# Tuning a nanobody against a Streptomyces sigma factor

The starting design is a nanobody aimed at a sigma-70 family RNA polymerase sigma factor from Streptomyces, possibly one domain of it. Every structure and outcome here is computed, and no binding has been measured.

Target: MDRGAGARREGDRQGRRGGSADDPGLDQLLVRAAEGDEQAFAELYDALAHTVLGLACRVVGDKAQAEEVTQDVMVEVWRTADRFRPARGAARNWVLTLAHRRAVDRVRSVTAGRVRELRAAVMEQERSFDTVAEEVEVREEQRAVFRCLTQLARELRLPLVLAYYEGLTYAEVAEALSMPTGTIKSRMRQGLRRLHDCMEAAS

Starting design: QVQLVESGGGLVQSGDSLRLSCTASGRLIAILDMGWYRQAPGKRRELVADITRDGSTNYADSVKGRFTISRDNTKDTVYLQMNSLKPEDTAVYYCNARDPHLDEDYWGKGTQVTVSS

Structure prediction before any mutation:
Amino acid sequence: MDRGAGARREGDRQGRRGGSADDPGLDQLLVRAAEGDEQAFAELYDALAHTVLGLACRVVGDKAQAEEVTQDVMVEVWRTADRFRPARGAARNWVLTLAHRRAVDRVRSVTAGRVRELRAAVMEQERSFDTVAEEVEVREEQRAVFRCLTQLARELRLPLVLAYYEGLTYAEVAEALSMPTGTIKSRMRQGLRRLHDCMEAAS
Amino acid sequence: QVQLVESGGGLVQSGDSLRLSCTASGRLIAILDMGWYRQAPGKRRELVADITRDGSTNYADSVKGRFTISRDNTKDTVYLQMNSLKPEDTAVYYCNARDPHLDEDYWGKGTQVTVSS
Repeated sequence: MDRGAGARREGDRQGRRGGSADDPGLDQLLVRAAEGDEQAFAELYDALAHTVLGLACRVVGDKAQAEEVTQDVMVEVWRTADRFRPARGAARNWVLTLAHRRAVDRVRSVTAGRVRELRAAVMEQERSFDTVAEEVEVREEQRAVFRCLTQLARELRLPLVLAYYEGLTYAEVAEALSMPTGTIKSRMRQGLRRLHDCMEAAS
Repeated sequence: QVQLVESGGGLVQSGDSLRLSCTASGRLIAILDMGWYRQAPGKRRELVADITRDGSTNYADSVKGRFTISRDNTKDTVYLQMNSLKPEDTAVYYCNARDPHLDEDYWGKGTQVTVSS
């Protein structure tokens, strides 16, 4: 992330503390950042980054990972600032909602890796049938989802496994499989629909 | 085609409780992050509470200790238990579902909650 030009200047005399202390001031900073105002983004960063880090720490539980989440969040805020609508909510809430979602995504990605290792061991169960039950309590819902996944055609199943068990976004799945993003997104939607139908029938 | 339908809103007196429900169709909520937002007259929509697919919860400061979000994945339903309601809680409450892997949000049409003095 580029937070400013190489020749940094102290402080912003017109970017008064009053604006950054309240929600309307933060709203204006985010709107100006959406217009490409790097100084407004720097002020927004200064006002919110510590709060974002604190939230990420509470969710992720590891400071190094929380710092990475914070950096990713602030980059995404910069990239997507034009999606912010002041009439739909305060900038502080918009940023913190994004931060919470990204912190949860980070935790889910680590958890998906552990689930992937467990699933790989199960898939090689010819070597041992008793290894699956020893680890973490596997909820009945997760077992039902897994059974329904195995009923999907591979072209639908593989993108879902990569996304929901390996933690990839649809764009990352498309890259991993060397396929157009539109095709992957369509396959994921179709696979999720079929998974839903399978789960509904089983209940 | 994910659809969210809220229910449980209504007119109540200050101090009362209500429970909102949001039922999803067309998608398992087990893979979705769910949330409740509200919009009062003349105000912006704000997050009230959210709950991840793994069960982690987050609440707006104005409702902590009074509201509880929960989910029942077998019924594809998320709930908002609202206790000790205040006139300031008067708003339209919207259910939200997010799939971060598809980068998609889904919204219900909302249910009105009115808290009289």

Numbering is sequential along each chain rather than an antibody scheme. Unless stated otherwise, residues up to 117 are the binder's and higher numbers are the target's.

The binder sits on a largely helical surface. In CDR1, Arg27, Leu28 and Ile31 cover target Tyr164 and the helix from Leu192 to Met199. CDR2's Arg53 and CDR3's Asp99 hydrogen-bond to Tyr164, and framework Asn73 to Glu141. Further along CDR3, His101 follows the target from Ala163 to Tyr170, while Leu102 and Glu104 meet Lys185, Met188 and Arg189.

Each trial mutates the baseline, the best design so far.

## Trial 1

Problem: What do p.Leu28Val, p.Asp33Ser and p.Asp99Trp do together?

Solution: The variant ranks far lower and cannot be placed reliably. Valine shortens a side chain that reached Leu195, His196 and Met199, and tryptophan removes the carboxylate bonded to Tyr164. Asp33 had no lasting contact, so the other mutations are likelier culprits.

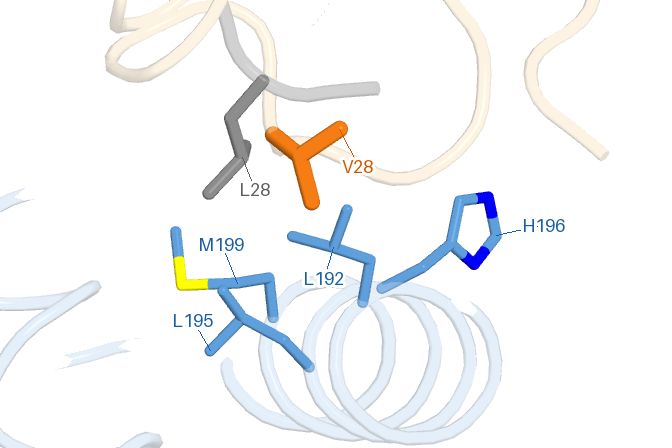
The p.Leu28Val site with target Leu195, His196 and Met199 (old side chain gray, new orange, target blue). Here and below, any dashes link polar atoms that lie close in one sampled model; the description keeps to bonds found in a majority of the models.

## Trial 2

Problem: How does the binder take p.Ala30Val with p.Leu102Asn?

Solution: Predicted binding is sharply reduced, and the pose becomes uncertain. Ala30 only grazed Glu141, whereas Leu102 rested against Lys185 and Met188. Polar asparagine may suit those long carbon chains poorly.

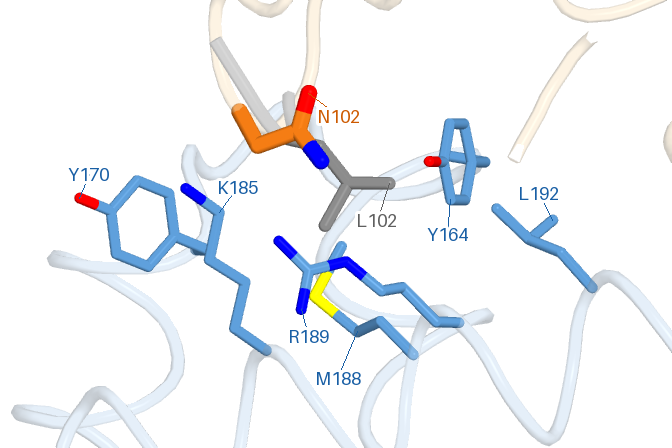
The p.Leu102Asn site, overlaid on the earlier pose, with target Lys185 and Met188.

## Trial 3

Problem: What follows from p.Pro100Arg alone, in CDR3?

Solution: It ranks higher and becomes the baseline. Proline brushed Thr169 and arginine finds no consistent partner, so its contacts do not explain the gain. Removing proline's ring may let the loop settle differently.

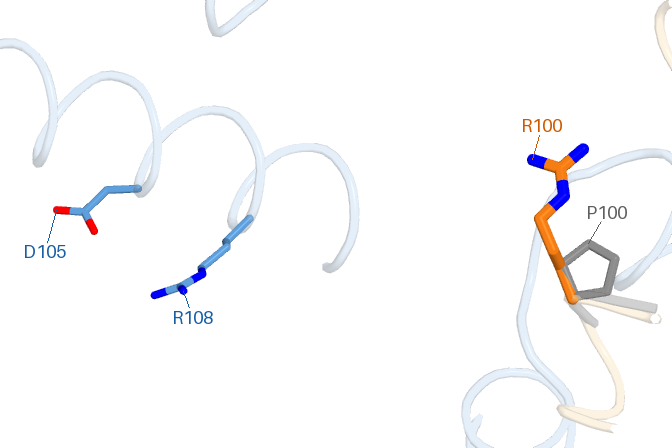
The p.Pro100Arg site with the target's Asp105 and Arg108.

## Trial 4

Problem: What comes of p.Ile31Trp, p.Asp99Trp and p.Asp103Leu?

Solution: The combination scores far below the baseline, with no dependable pose. Ile31 and Asp99 both touched Tyr164, and two tryptophans may crowd it while sacrificing the aspartate's hydrogen bond. Asp103 only skimmed Tyr170.

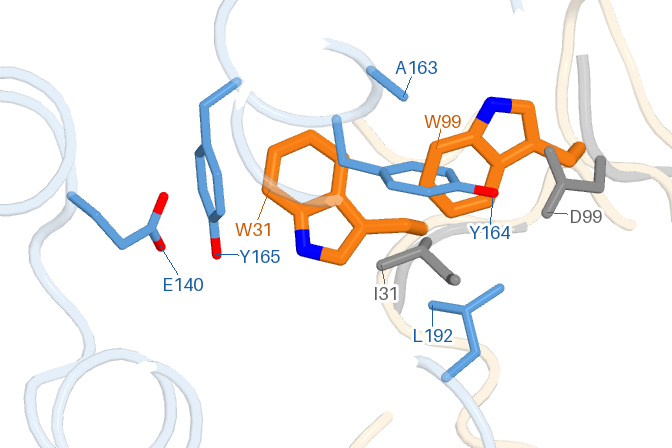
The p.Ile31Trp and p.Asp99Trp sites, overlaid on the earlier pose, with target Tyr164 and Leu192.

## Trial 5

Problem: How do p.Leu28Thr, p.Ile31Leu and p.His101Trp fare?

Solution: This variant is predicted to bind much worse. The binder shifts, Thr28 loses Met199, and Leu31 trades Leu192 for Tyr165 and Leu195. Trp101 reaches Ile184 and Met188 but gives up histidine's hydrogen bonds to the backbone of Ala163 and Tyr170. Glu104 also loses a salt bridge to Lys185. The added bulk apparently cannot repay these losses.

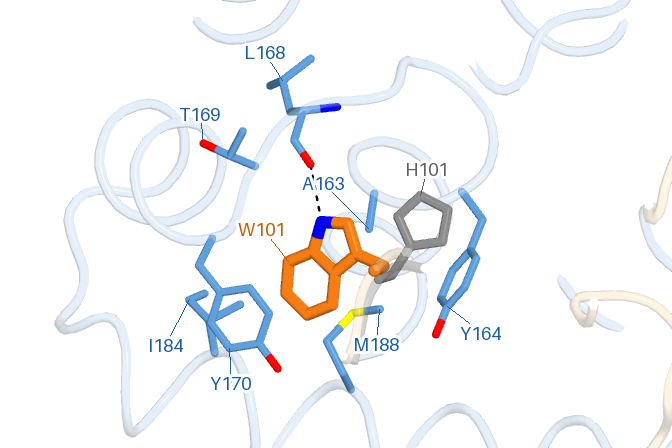
The p.His101Trp site, old binder overlaid on the new pose, with target Ala163, Tyr170 and Met188.

## Trial 6

Problem: Does p.Thr52Lys, in CDR2, change the picture?

Solution: Predicted binding is essentially unchanged, so the baseline stays. Neither threonine nor lysine holds on to the target, which probably explains the tolerance.

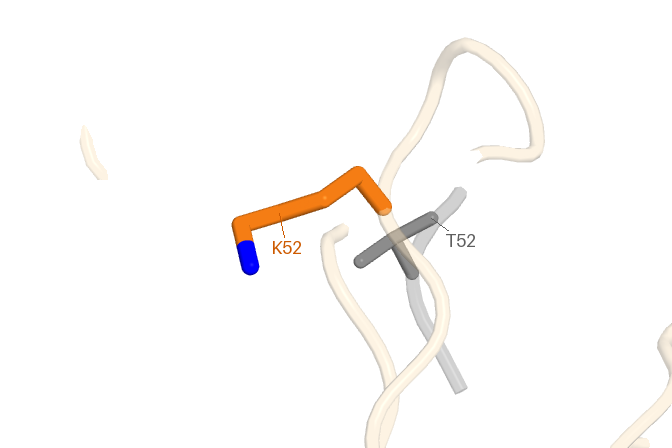
The p.Thr52Lys site, with no target residue near enough to draw.

## Trial 7

Problem: What about p.Leu28Thr and p.His101Trp as a pair?

Solution: The pair is computed to be strongly unfavorable, leaving the pose unresolved. Trial 5's drop therefore does not require Leu31. Either losing Leu28's hydrophobic reach or disturbing His101's backbone bonds could be responsible.

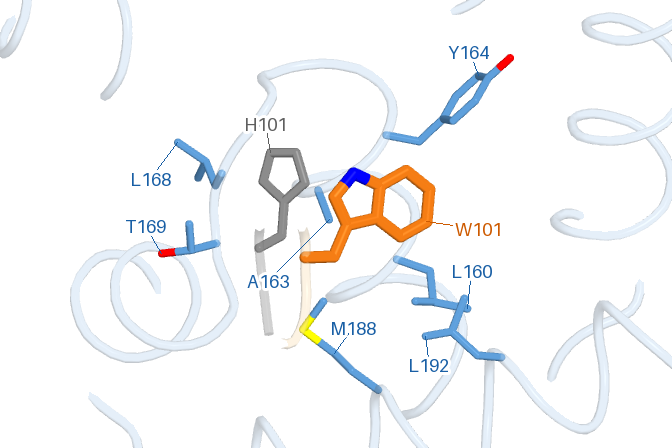
The p.His101Trp site with target Ala163, Tyr164 and Leu168.

## Trial 8

Problem: How does CDR3 respond to p.Asp99Ser, p.His101Trp and p.Leu102Ile?

Solution: The design ranks far lower, without a credible placement. Serine may be too short to reach Tyr164, tryptophan again replaces the well-bonded histidine, and isoleucine changes the shape facing Met188. Their effects cannot be separated.

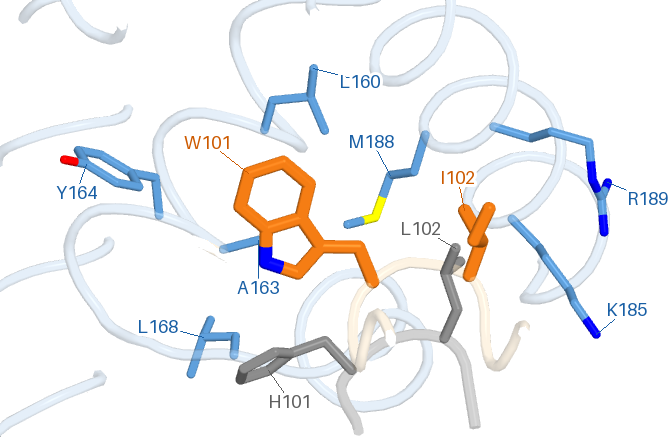
The p.His101Trp and p.Leu102Ile sites with target Tyr164, Lys185 and Met188.

## Trial 9

Problem: What is the effect of p.Leu28Ile, p.Asp99Thr and p.Leu102Phe?

Solution: Predicted binding falls steeply, and no clear pose emerges. Both leucine sites stay hydrophobic, but their shapes against Leu195 and Met188 change. Threonine also lacks the charge and reach that Asp99 offered Tyr164.

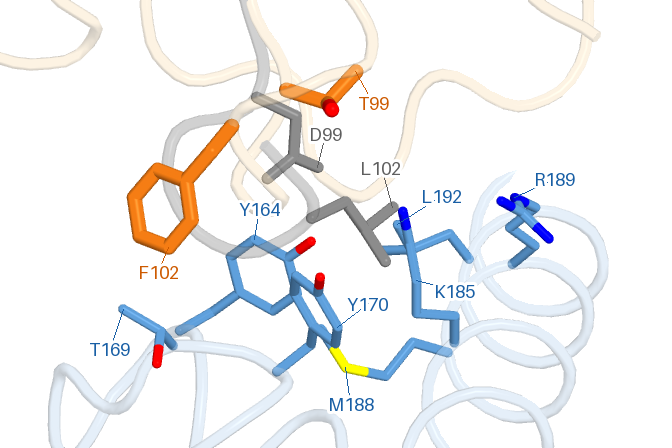
The p.Leu102Phe and p.Asp99Thr sites, overlaid on the earlier pose, with target Tyr164 and Met188.

## Trial 10

Problem: Where does p.Arg27Met, in CDR1, leave the design?

Solution: It scores below the baseline. Arginine lay against Leu192, while methionine merely grazes His196. Arginine's length or charged tip seems more useful here than a purely nonpolar chain.

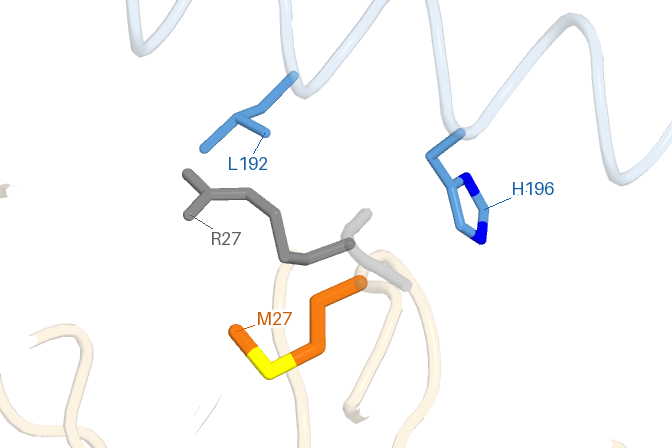
The p.Arg27Met site with target Leu192 and His196.

## Trial 11

Problem: What happens with p.Gly26Trp, p.Ile31Leu and p.Thr52Lys?

Solution: Predicted binding is improved, and all three carry forward. Where glycine hardly met His196, tryptophan covers both it and Leu192. Arg27 leaves Leu192 for His196 and Met199, adding a backbone hydrogen bond to His196. Leu31 keeps Tyr164 and exchanges Leu192 for Val145. Leu28 loses Met199, and Glu104 its Lys185 salt bridge.

Lys52 still has no partner and was neutral alone, so the CDR1 mutations probably supply the gain.

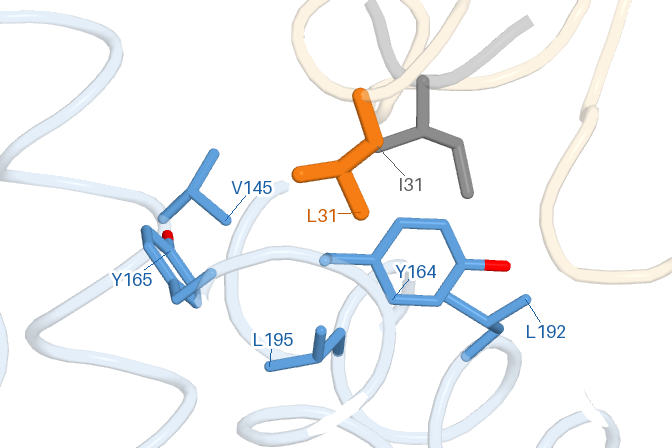
The p.Ile31Leu site with target Val145, Tyr164 and Leu192.

## Trial 12

Problem: How do p.Trp26Gly, p.Asp33Pro and p.His101Leu play out?

Solution: They score far below the baseline, and the binder's position is uncertain. Glycine strips the cover from Leu192 and His196, and leucine's side chain cannot hydrogen-bond as histidine's can. Asp33 had no firm contact, though proline could distort CDR1.

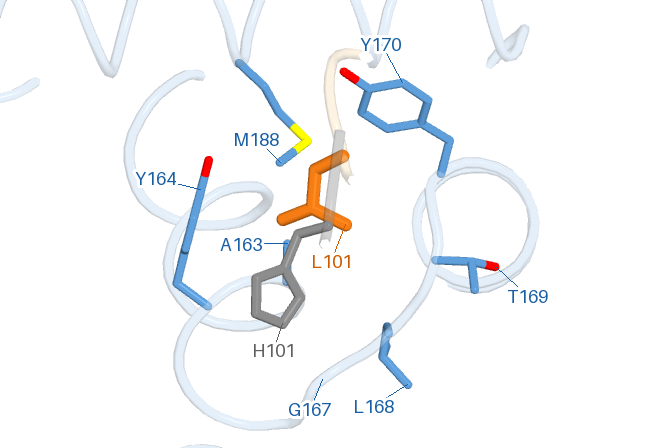
The p.His101Leu site with target Ala163, Leu168 and Tyr170.

## Trial 13

Problem: What do p.Arg27Ser, p.Arg53Met and p.Asp103Met bring?

Solution: The result is computed to be highly unfavorable, with no trustworthy pose. Arg27 stretched past His196, Met199 and Glu200 to bond with Ser203, a span serine cannot match. Met53 lacks the donor groups arginine offered Tyr164's backbone. Asp103's slight touch on Tyr170 probably matters less.

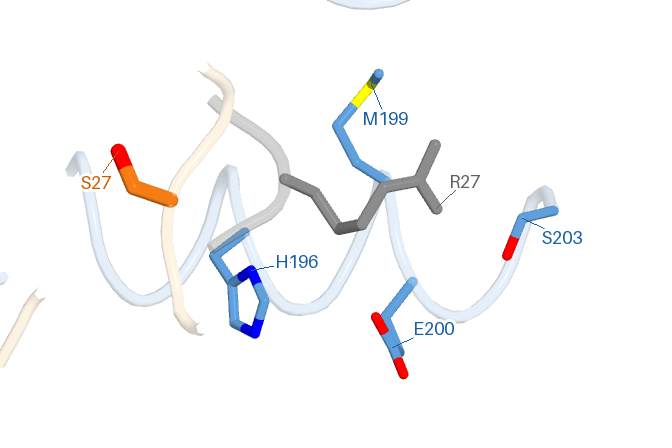
The p.Arg27Ser site, overlaid on the earlier pose, with target His196, Met199, Glu200 and Ser203.

## Trial 14

Problem: How does the baseline handle p.Leu31Met, p.Leu102Asp and p.Asp103Thr?

Solution: The variant is predicted to bind far worse and has no settled pose. Aspartate might seem a match for Lys185, but Leu102 made nonpolar contact with that residue and Met188, where burying a charge could be costly. Changes beside Val145 and Tyr170, at positions 31 and 103, may contribute.

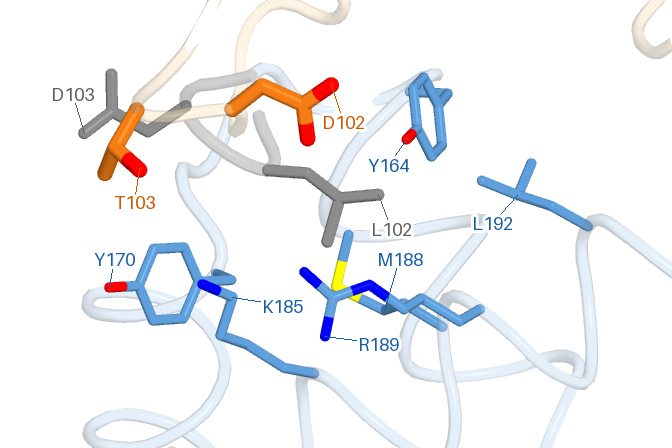
The p.Leu102Asp and p.Asp103Thr sites, overlaid on the earlier pose, with target Tyr170, Lys185 and Met188.

## Trial 15

Problem: What results from p.Arg27Tyr, p.Leu31Tyr and p.His101Asp?

Solution: The design ranks much lower, and its placement is unreliable. Tyr27 discards the flexible reach toward Ser203, while Tyr31 brings a hydroxyl to the nonpolar patch at Val145. Asp101 may repel the backbone carbonyls that histidine likely bonded to.

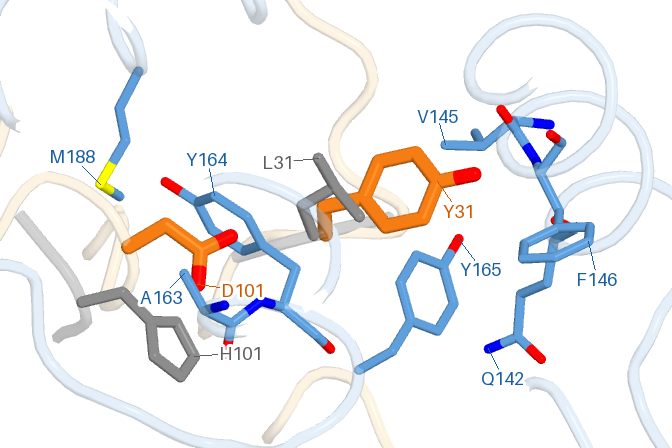
The p.His101Asp and p.Leu31Tyr sites with target Val145, Ala163 and Tyr164.

## Trial 16

Problem: What do p.Trp26Gly, p.Leu28Thr and p.His101Phe add up to?

Solution: Predicted binding is greatly reduced. The binder shifts, Gly26 loses Leu192, Thr28 loses Val145 and Leu192, and Arg27 retreats from His196 and Met199. Phe101 touches Val173 and Met188 but makes none of histidine's hydrogen bonds, suggesting that a ring alone is insufficient.

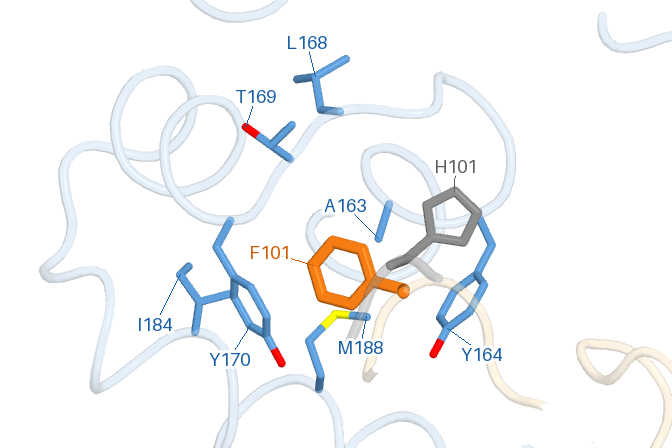
The p.His101Phe site with target Ala163, Tyr170 and Met188.

## Trial 17

Problem: What changes with p.Leu31Phe and p.Leu102Met?

Solution: The pair scores above the baseline and is kept. Phe31 retains Val145 and Tyr164 and adds Tyr165, Leu192 and Leu195, apparently filling a hydrophobic hollow. Flexible Met102 keeps Lys185 and Met188, reaches Arg189 and restores a backbone hydrogen bond to Lys185. Arg100 now bonds to Gly167's backbone, and Glu104 regains its Lys185 salt bridge. Neither mutation is tested alone.

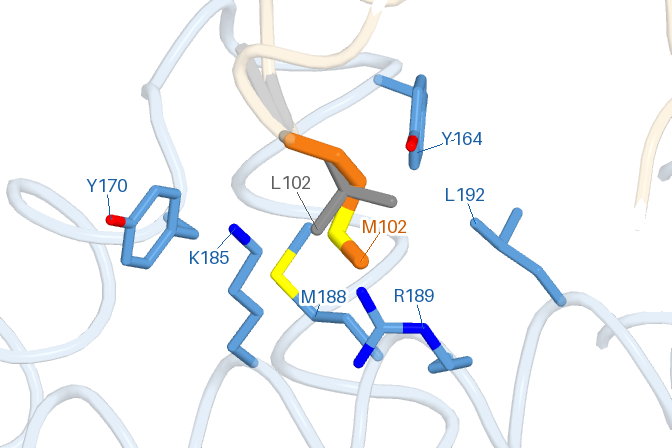
The p.Leu102Met site with target Lys185, Met188 and Arg189.

## What this target wants

The best design carries p.Gly26Trp, p.Ile31Phe, p.Thr52Lys, p.Pro100Arg and p.Leu102Met. It ranks far above the start, and its interface is predicted with confidence.

Final design: QVQLVESGGGLVQSGDSLRLSCTASWRLIAFLDMGWYRQAPGKRRELVADIKRDGSTNYADSVKGRFTISRDNTKDTVYLQMNSLKPEDTAVYYCNARDRHMDEDYWGKGTQVTVSS

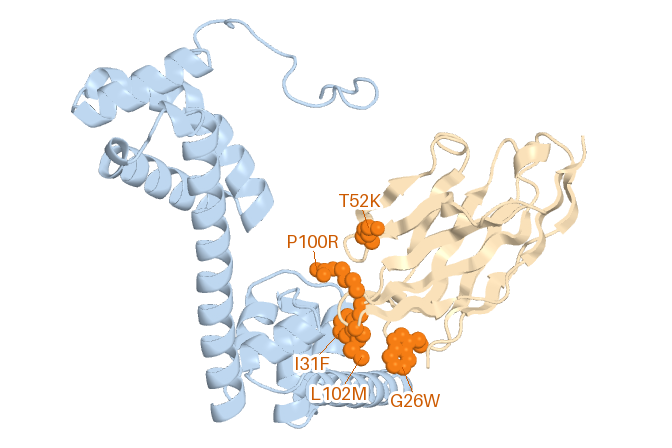
The final complex, target pale blue and binder pale orange, with side chains that differ from the start as orange spheres.

The predictions favor a CDR1 that covers hydrophobic surface: Trp26 over Leu192 and His196, Leu28 beside Leu195, and Phe31 between Val145, Tyr164 and Leu192. Position 27 suits a long, polar-tipped arginine.

Around target Tyr164, they favor keeping the hydrogen bonds of Arg53, Asp99 and His101, with Asn73 holding Glu141 nearby. Arginine is preferred over proline at 100. The helix bearing Lys185 and Arg189 suits a flexible nonpolar chain at 102 and an acid at 104. Position 52 appears to matter little.

The predictions disfavor replacing Asp99 or His101, putting branched valine, isoleucine or threonine at 28, and making 102 polar. These warnings come from combined mutations, so each is an inference, but every variant that altered Leu28, Asp99 or His101 ranks far lower.